# Nanobody substitutions against a Planctomycetota acyl-CoA thioesterase

The target, acyl-CoA thioesterase from a Planctomycetota bacterium: MAGFAKEFQVRSYELDSLGHLNNAVFFSYLEEATWQALADRGLPFRGFAQLGWWPVVVHAALDFHVELLPGDVVEVRGWPESYGNTSMSLGYEIVRVSDGAKAASGRRVWVITLTGGGKIPVPQELREALGEPC

The starting nanobody, numbered sequentially like the target: EVQLVESGGGQVETGGSLRLSCQASGSILGIYVEAWFRQRPGKEREFVATINGANGKTTYGSSVKGRFTISRDNAKSTVYLQMNSLKPEDTAVYYCYAGKKTKYSWGQGTQVTVSS

Predicted starting complex, target first:
Amino acid sequence: MAGFAKEFQVRSYELDSLGHLNNAVFFSYLEEATWQALADRGLPFRGFAQLGWWPVVVHAALDFHVELLPGDVVEVRGWPESYGNTSMSLGYEIVRVSDGAKAASGRRVWVITLTGGGKIPVPQELREALGEPC
Amino acid sequence: EVQLVESGGGQVETGGSLRLSCQASGSILGIYVEAWFRQRPGKEREFVATINGANGKTTYGSSVKGRFTISRDNAKSTVYLQMNSLKPEDTAVYYCYAGKKTKYSWGQGTQVTVSS
């Protein structure tokens, strides 16, 4: 089951000084959408501490194409792009539902680590939850 | 808070075997992951093996898969690393690790030297 999608509504308190969705909040949507997808697939955030390993974001980048306003509904789409030894890349798009406009696109890179420790190979359970690369 | 002590390091010839032990000073109940890492001369510390405390699943680094085996003895509060078919590139200080939720412990390390 490669790829996932989650909906968010832009809130009035998530705006920048120009009245548009703050660019930092786009990244928050990526994070939340990803955790919601993992939860649906048997890796809920609350249980993650008991696994003893964590995906740590080491790179995150977005290109912003369309400004978003309060009340806009967006679909955050994510998918695995590649699996390295101890790292993996996730691709993302954020699409405004009303007209299908691509508001943002980009990627995040995870490194899988032990708490307070070093990198480990991408766990099989994580690969199974996120699926084959798109 | 768990204190970890490694033992079993030493010098061995290429093709030989060693068994490392990592003894915990307290209960290992609730430890989620135990692992071995190593630091080769001039290199960063790198992953060797893990064992999950809840389900016993193991994971190995690509350079050691098939040659090394991690195991756990709950009665002795000890984790082992059986190292077979040793190569000079396995020469390193080996560290054990134990993680429990947001807390963790490292051992002080044990030297393994593999001669040609």
């Amino acid at each position: 089951m490669a790829g996932f999608a989650k909906e968010f509504q832009v809130r009035s308190y998530e705006l920048d000084s120009l009245g548009h969705l703050n660019n930092a909040v786009f990244f928050s949507y990526l994070e939340e959408a990803t955790w919601q997808a993992l939860a649906d697939r048997g890796l809920p955030f609350r249980g993650f501490a008991q696994l003893g390993w964590w995906p740590v974001v080491v790179h995150a980048a977005l290109d912003f194409h369309v400004e978003l306003l309060p009340g806009d509904v967006v679909e955050v789409r994510g998918w695995p792009e590649s699996y390295g030894n101890t790292s993996m890349s996730l691709g993302y798009e954020i699409v405004r539902v009303s007209d299908g406009a691509k508001a943002a696109s980009g990627r995040r890179v995870w490194v899988i680590t032990l708490t307070g420790g070093g990198k480990i190979p991408v766990p099989q359970e994580l690969r199974e939850a996120l699926g084959e690369p798109c | 808070e768990v204190q970890l002590v490694e033992s079993g390091g030493g010098q061995v010839e290429t093709g030989g075997s060693l068994r490392l032990s990592c003894q915990a000073s307290g209960s290992i109940l609730g430890i989620y992951v135990e692992a071995w890492f190593r630091q080769r001369p001039g290199k960063e510390r790198e992953f060797v093996a893990t064992i999950n405390g809840a389900n016993g699943k193991t994971t190995y680094g690509s350079s050691v898969k098939g040659r090394f085996t991690i195991s756990r003895d709950n009665a002795k509060s000890t984790v082992y690393l059986q190292m077979n078919s040793l190569k000079p590139e396995d020469t390193a200080v080996y560290y054990c690790y134990a993680g429990k939720k947001t807390k963790y412990s490292w051992g002080q390390g044990t030297q393994v030297t593999v001669s040609s």

Binding was never measured, and all structures and outcomes here were computed.

## CDR2 and the target's Glu125

Trial 1 introduced N55T/K57S into CDR2, and predicted binding was stronger. Neither Asn55 nor Lys57 had held a steady contact. Now Thr55 and the binder's Asn52 hydrogen-bonded to the target's helical Glu125, and Ser57 packed against it. Nearby, the binder's Thr59 gained packing on target Pro123 and a hydrogen bond to the Gln124 backbone. Short polar side chains probably suited the carboxylate, although the two substitutions were not tested separately. This design became the parent.

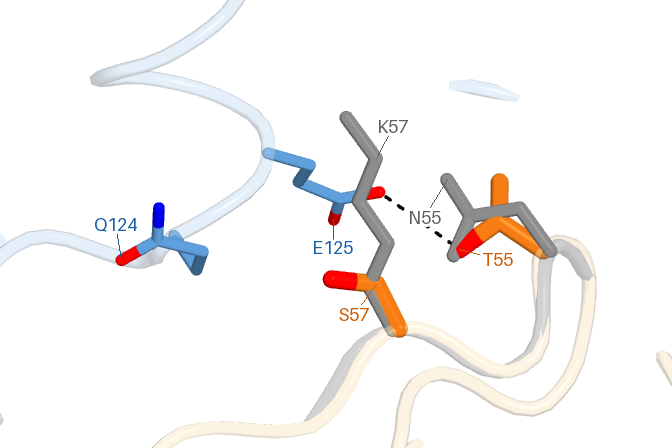
N55T/K57S near target Gln124 and Glu125, with old side chains gray, new ones orange and target residues blue. These views use one predicted model apiece and draw its polar contacts as dashes; only those that persist from model to model count as bonds in the text.

## CDR3 and the target around Thr115

In trial 2, G30S/G99V/K100Y/K101N was predicted to weaken binding. The binder's Lys100 and Lys101 had made backbone hydrogen bonds to target Thr115, and Lys101 had packed on target Trp54. Their replacements made no steady contact, and Thr59 lost its Pro123 and Gln124 contacts. Val99 packed on target Gly52 and Ser57 gained a bond to Glu125, apparently too little compensation.

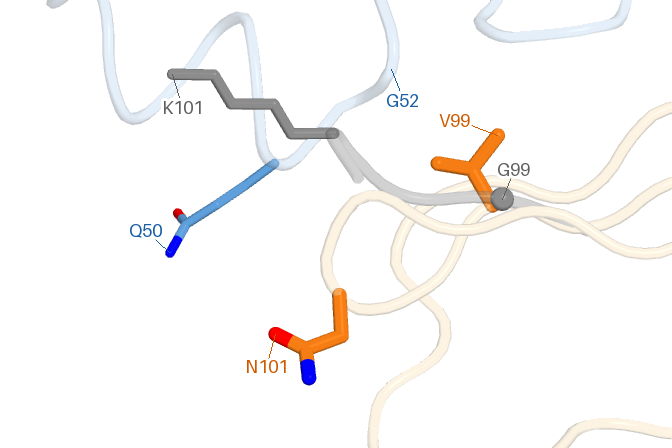
G99V and K101N, shown with target Gln50 and Gly52.

Y97F/Y104P, in trial 3, was strongly disfavored by the calculation. In the parent, these CDR3 tyrosines had covered the target's strand and loop from Leu114 to Gly116: Tyr97 packed on Leu114 and Thr115 and hydrogen-bonded to the Thr115 backbone, while Tyr104 packed on Thr115 and Gly116. The variant could not be placed reliably. Phenylalanine lacks the hydroxyl and proline constrains the backbone, so either could have been responsible.

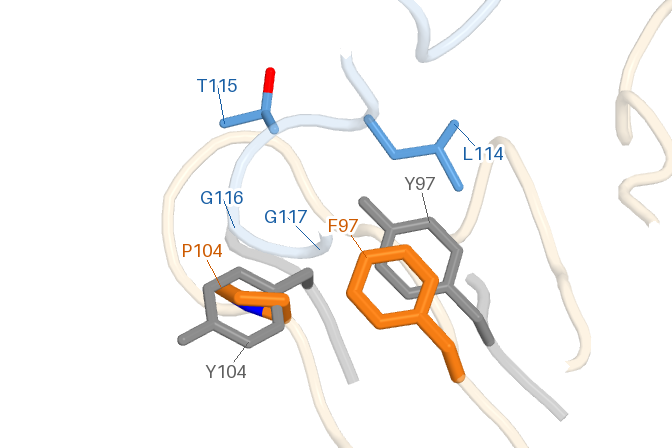
Y97F/Y104P beside target Leu114 through Gly117.

Trial 4, T59N/Y97T/G99Y/Y104R, had a negative predicted effect. Thr97 made no steady contact, though Tyr99 reached target Thr115 and Arg104 bonded to its backbone while packing on Leu114 and Gly116. Asn59 traded target Pro123 and Gln124 for Pro121. The nanobody shifted, and Asn52 and Thr55 lost their bonds to Glu125, suggesting that the new contacts came at the expense of CDR2.

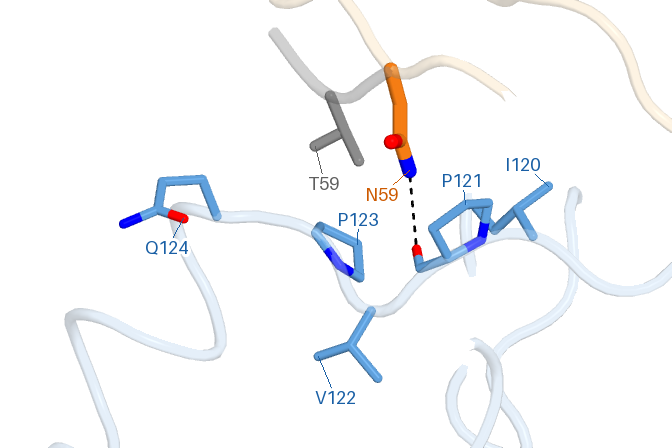
T59N alongside target Ile120 through Gln124.

Predicted binding was far weaker with I31V/A35L/S57P/Y97F in trial 5. No dependable complex emerged. The substitutions again removed the Tyr97 hydroxyl, but also put proline where Ser57 had met target Glu125 and enlarged Ala35, which had only grazed target Leu114. The cause could not be assigned to any one of them.

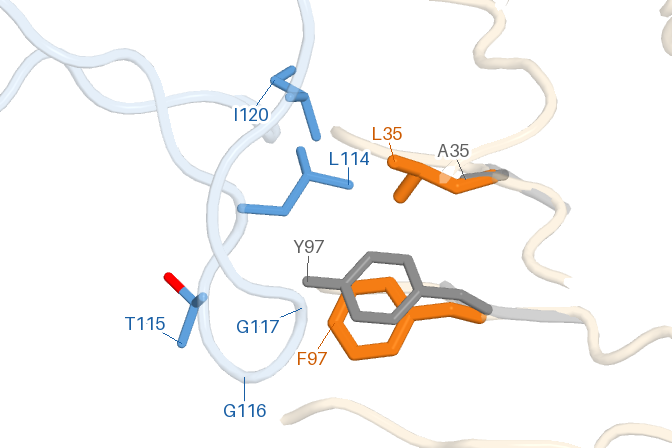
Y97F and A35L on the parent's pose, near target Leu114, Thr115 and Ile120.

## CDR1, CDR3 and the target around Leu51

In trial 6, V33L/A54S was expected to hurt. Val33 in CDR1 had packed on target Leu51, at the end of a helix, and on the following Gly52. Leu33 kept Gly52 but exchanged Leu51 for Leu114, while position 54 stayed out of contact. Both hydrogen bonds to Glu125 disappeared, so the longer side chain may have altered how the nanobody sat.

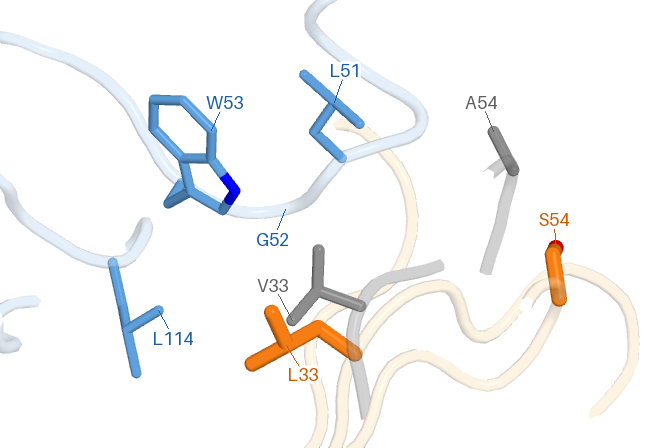
V33L/A54S with target Leu51, Gly52, Trp53 and Leu114.

The calculation strongly disfavored trial 7, A54K/G99F/K101N/Y104K. It replaced Tyr104, which had lain on target Thr115 and Gly116, and Lys101, which had reached Trp54 and Thr115. Ala54 and Gly99 had contributed little contact. Without a credible pose, the new side chains could not be judged individually.

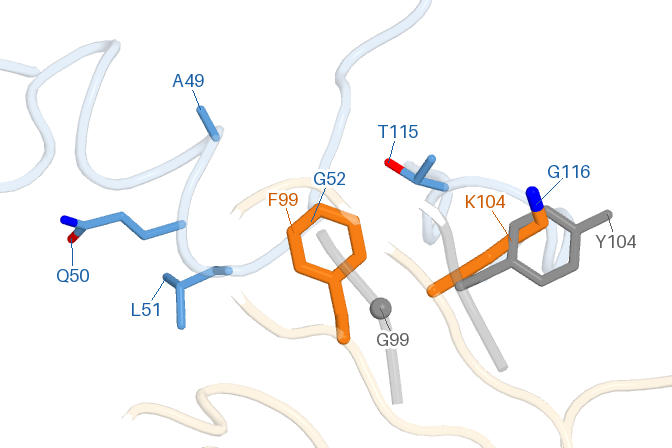
G99F and Y104K near target Ala49 through Gly52, Thr115 and Gly116.

Trial 8 combined T55I/Y97V/K101R/Y104L, and predicted binding was much weaker. Isoleucine could not supply Thr55's side-chain hydrogen bond to target Glu125, and aliphatic residues replaced both tyrosines at Thr115. Disturbing two patches at once plausibly explained why the pose was left uncertain.

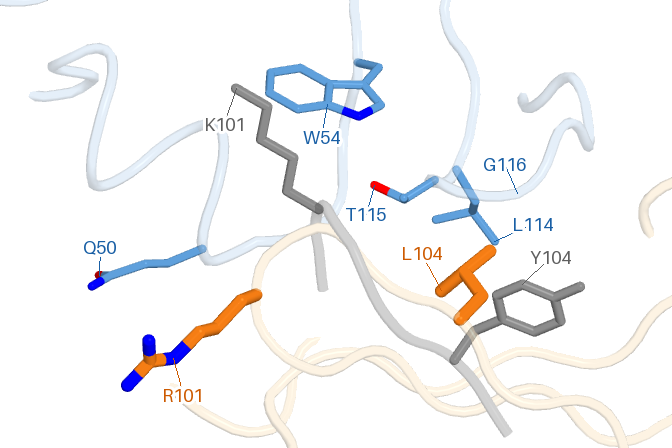
K101R and Y104L with target Trp54 and Leu114 through Gly116.

V33A/Y97H had a large negative predicted effect in trial 9. Alanine offered less surface than Val33 for target Leu51 and Gly52, and histidine, though aromatic and polar, is shorter than the tyrosine that had bonded to Thr115. These explanations remained tentative because no reliable pose was found.

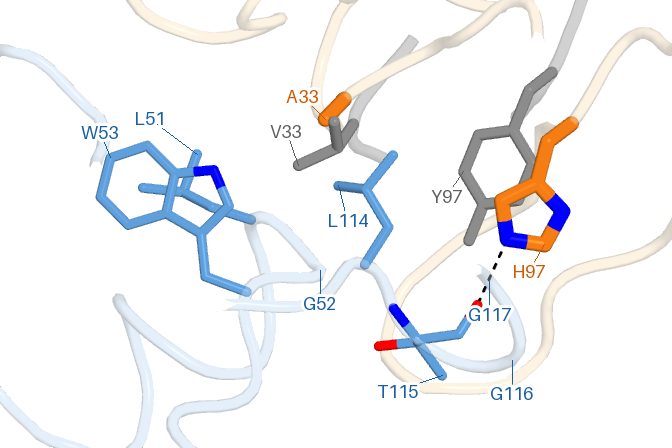
V33A/Y97H near target Leu51, Gly52, Leu114 and Thr115.

In trial 10, I28T/Y32P/V33T/G99F was predicted to strengthen binding. Gly99 had hardly reached target Gly52, whereas Phe99 packed on Gln50, Leu51, Gly52 and Thr115, spanning two segments of the target. Thr33, about the size of valine, hydrogen-bonded to the Leu51 backbone, and Pro32 packed on Gln50 and Leu51, where Tyr32 had made only glancing contact. Thr28 stayed clear, and Lys101 lost its bond to Thr115.

The gain belonged to the set as a whole. G99F had also appeared in trial 7, so its value probably depended on its neighbors. All four substitutions passed into the new parent.

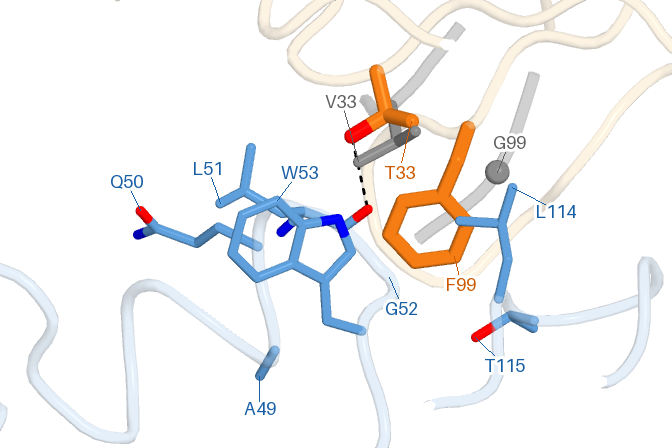
V33T and G99F with target Ala49 through Trp53, Leu114 and Thr115.

Trial 11, T33L/S57K/Y104T, was expected to hurt considerably. Leu33 packed on target Leu51, Trp53 and Leu114 but gave up the backbone hydrogen bond, and Thr104 covered Thr115 without reaching Gly116. Lys57 formed a salt bridge with target Glu128, yet Thr55 came away from Glu125. The added packing and charge pair apparently did not make up for the losses.

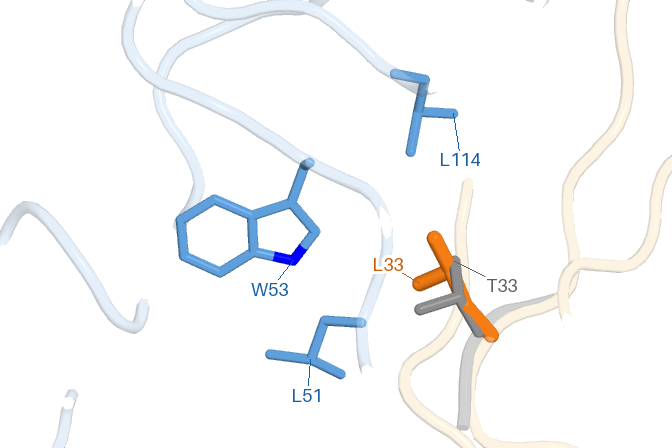
T33L among target Leu51, Trp53 and Leu114.

Predicted binding was also far weaker in trial 12, with T33H/S57T/F99A. Alanine removed the ring that had linked target Leu51 and Thr115, histidine put bulk where Thr33 had bonded to the backbone, and threonine added a branch beside Glu125. The modelled complex was too uncertain to reveal new contacts.

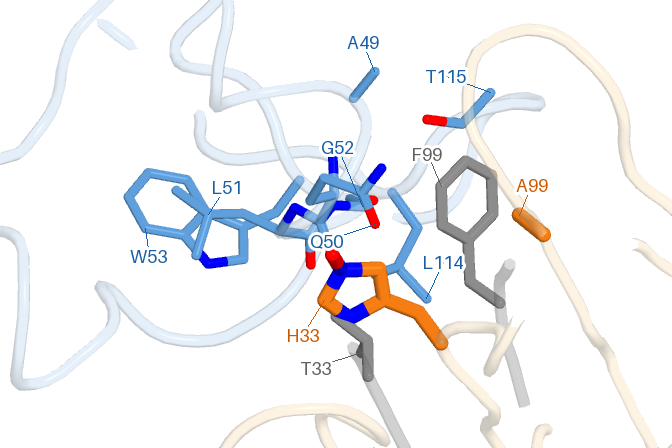
T33H and F99A near target Ala49 through Trp53, Leu114 and Thr115.

For L29S/T33I/K100Y/K101N, trial 13, the predicted effect was negative. Ile33 had no hydroxyl for the target's Leu51 backbone and only brushed Leu51 and Leu114, while Thr55 again lost Glu125. Positions 29, 100 and 101 had no steady contacts before or after, which made position 33 the likeliest cause.

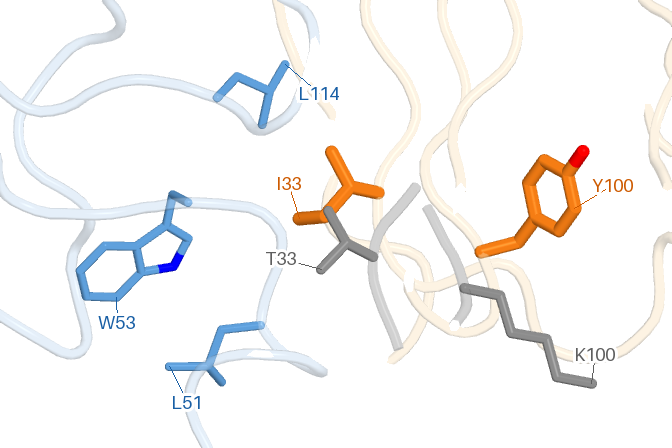
T33I and K100Y, shown with target Leu51, Trp53 and Leu114.

## CDR2 and the target from Leu114 to Glu125

Trial 14 tested A35F/T55H and was disfavored by the calculation. Phe35 packed on target Leu114 and Ile120, where alanine had scarcely made contact, but His55 did not engage Glu125. The pose moved, Thr33 lost its bond to Leu51, and framework Phe47 left Ile120. The new ring may have displaced existing contacts in making its own.

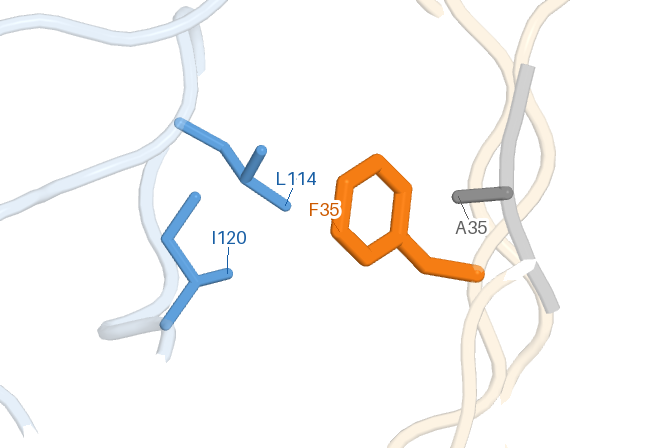
A35F beside target Leu114 and Ile120.

With G53V/K100Y/K101N in trial 15, predicted binding was stronger. None of these positions contacted the target steadily, before or after. The binder's Thr59 gained packing on target Pro121 and Tyr97 lost packing on Thr115, which did not explain the result. An effect on loop conformation was possible. K100Y/K101N had accompanied weaker predictions in trials 2 and 13, with different partner substitutions. All three changes were carried forward.

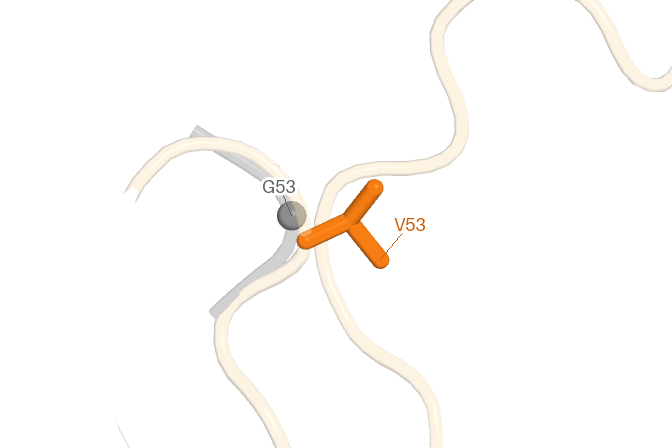
G53V, with no target residue close enough to be drawn.

Trial 16, T59M/Y97G/F99S/Y104I, was predicted to weaken binding sharply. It removed all three aromatic residues facing target Thr115, along with the threonine that had packed on Pro121 and Pro123 and bonded to the Gln124 backbone. Unsurprisingly, the nanobody had no well-defined placement.

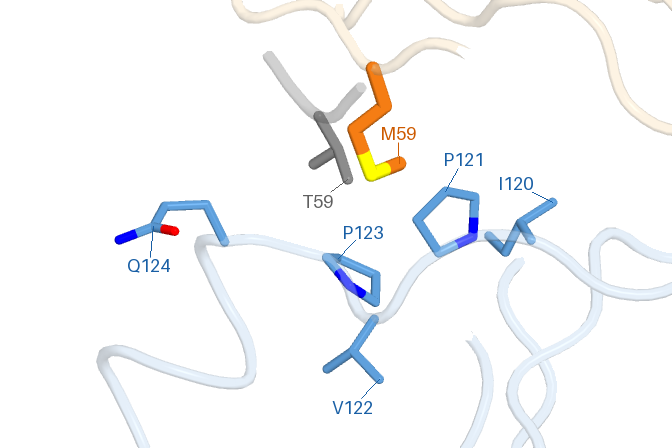
T59M alongside target Ile120 through Gln124.

## Positions 32, 33 and 99 against the target's helix end

In trial 17, P32W/F99W was strongly disfavored by the calculation. Locally it looked reasonable: Trp32 packed on target Gln50, which Pro32 had by then only skimmed, and Trp99 kept Leu51, Gly52 and Thr115 while hydrogen-bonding to the Ala49 and Gln50 backbones. However, Thr55 lost its hold on Glu125 and Asn52 its packing there. The two large rings may have eased CDR2 away from the target.

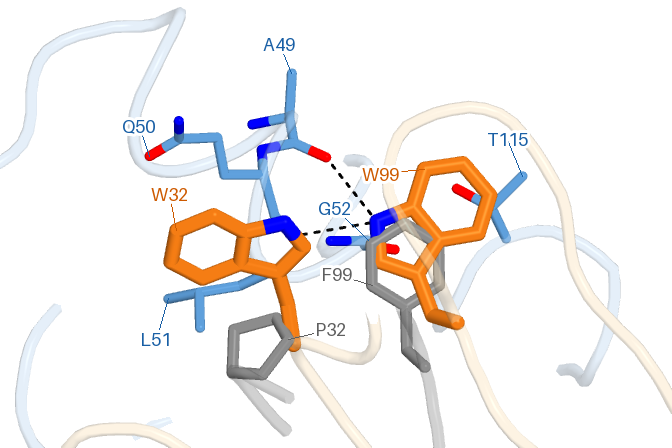
P32W/F99W with target Ala49 through Gly52 and Thr115.

T33I/T59S/F99V/Y104W, in trial 18, had a large negative predicted effect. It removed the hydroxyl facing target Leu51, trimmed the side chain on Pro121 and Pro123, and changed both Phe99 and Tyr104 around Thr115. No trustworthy pose remained from which to separate these effects.

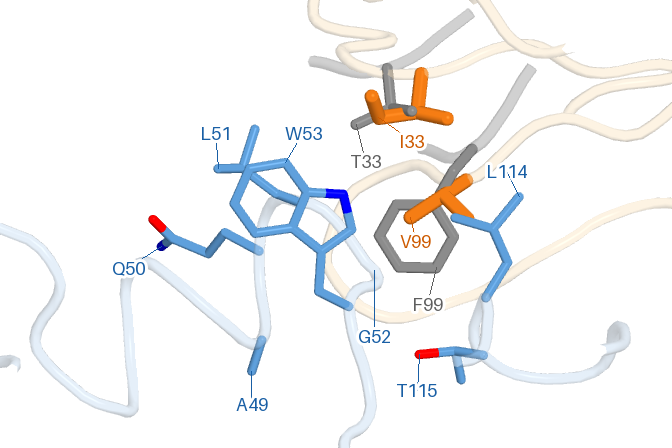
T33I and F99V near target Ala49 through Trp53, Leu114 and Thr115.

## What this target wants from a binder

The best design came from trial 15 and carried I28T/Y32P/V33T/G53V/N55T/K57S/G99F/K100Y/K101N. Its interface was modelled with confidence, and its predicted binding was far stronger than that of the starting nanobody.

Its sequence: EVQLVESGGGQVETGGSLRLSCQASGSTLGIPTEAWFRQRPGKEREFVATINVATGSTTYGSSVKGRFTISRDNAKSTVYLQMNSLKPEDTAVYYCYAFYNTKYSWGQGTQVTVSS

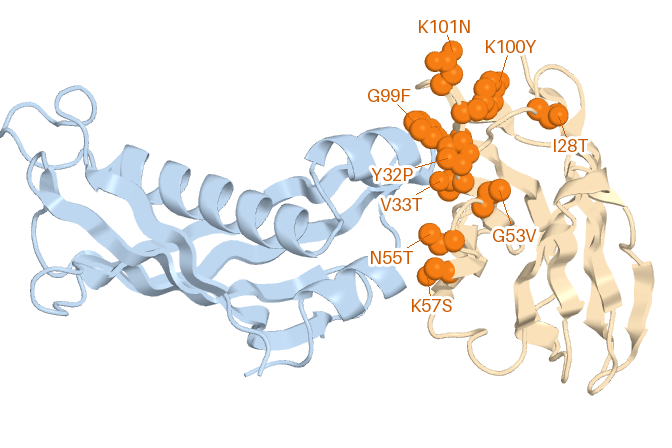
The final complex, with the target pale blue, the binder pale orange and side chains that differ from the start as orange spheres.

The predictions favored aromatic packing along the target's Leu114 to Pro121 stretch, supplied by the binder's Tyr97 and Tyr104 and framework Phe37, Phe47 and Trp106, with Tyr97 also bonding to the Thr115 backbone. Every variant that replaced either tyrosine was disfavored, although neither was changed alone. At target Gln50 to Gly52, the favored combination was phenylalanine at binder position 99 and a small hydrogen-bonding threonine at 33.

Around target Glu125, the predictions favored short, neutral, polar side chains: Asn52, Thr55 and Ser57, with Thr59 on the neighboring prolines and the Gln124 backbone. They argued against variants with more bulk at 33 or 35, tryptophans together at 32 and 99, or new contacts gained at the cost of the Thr55 bond to Glu125. Predicted binding was strongest when all three target patches were held at once.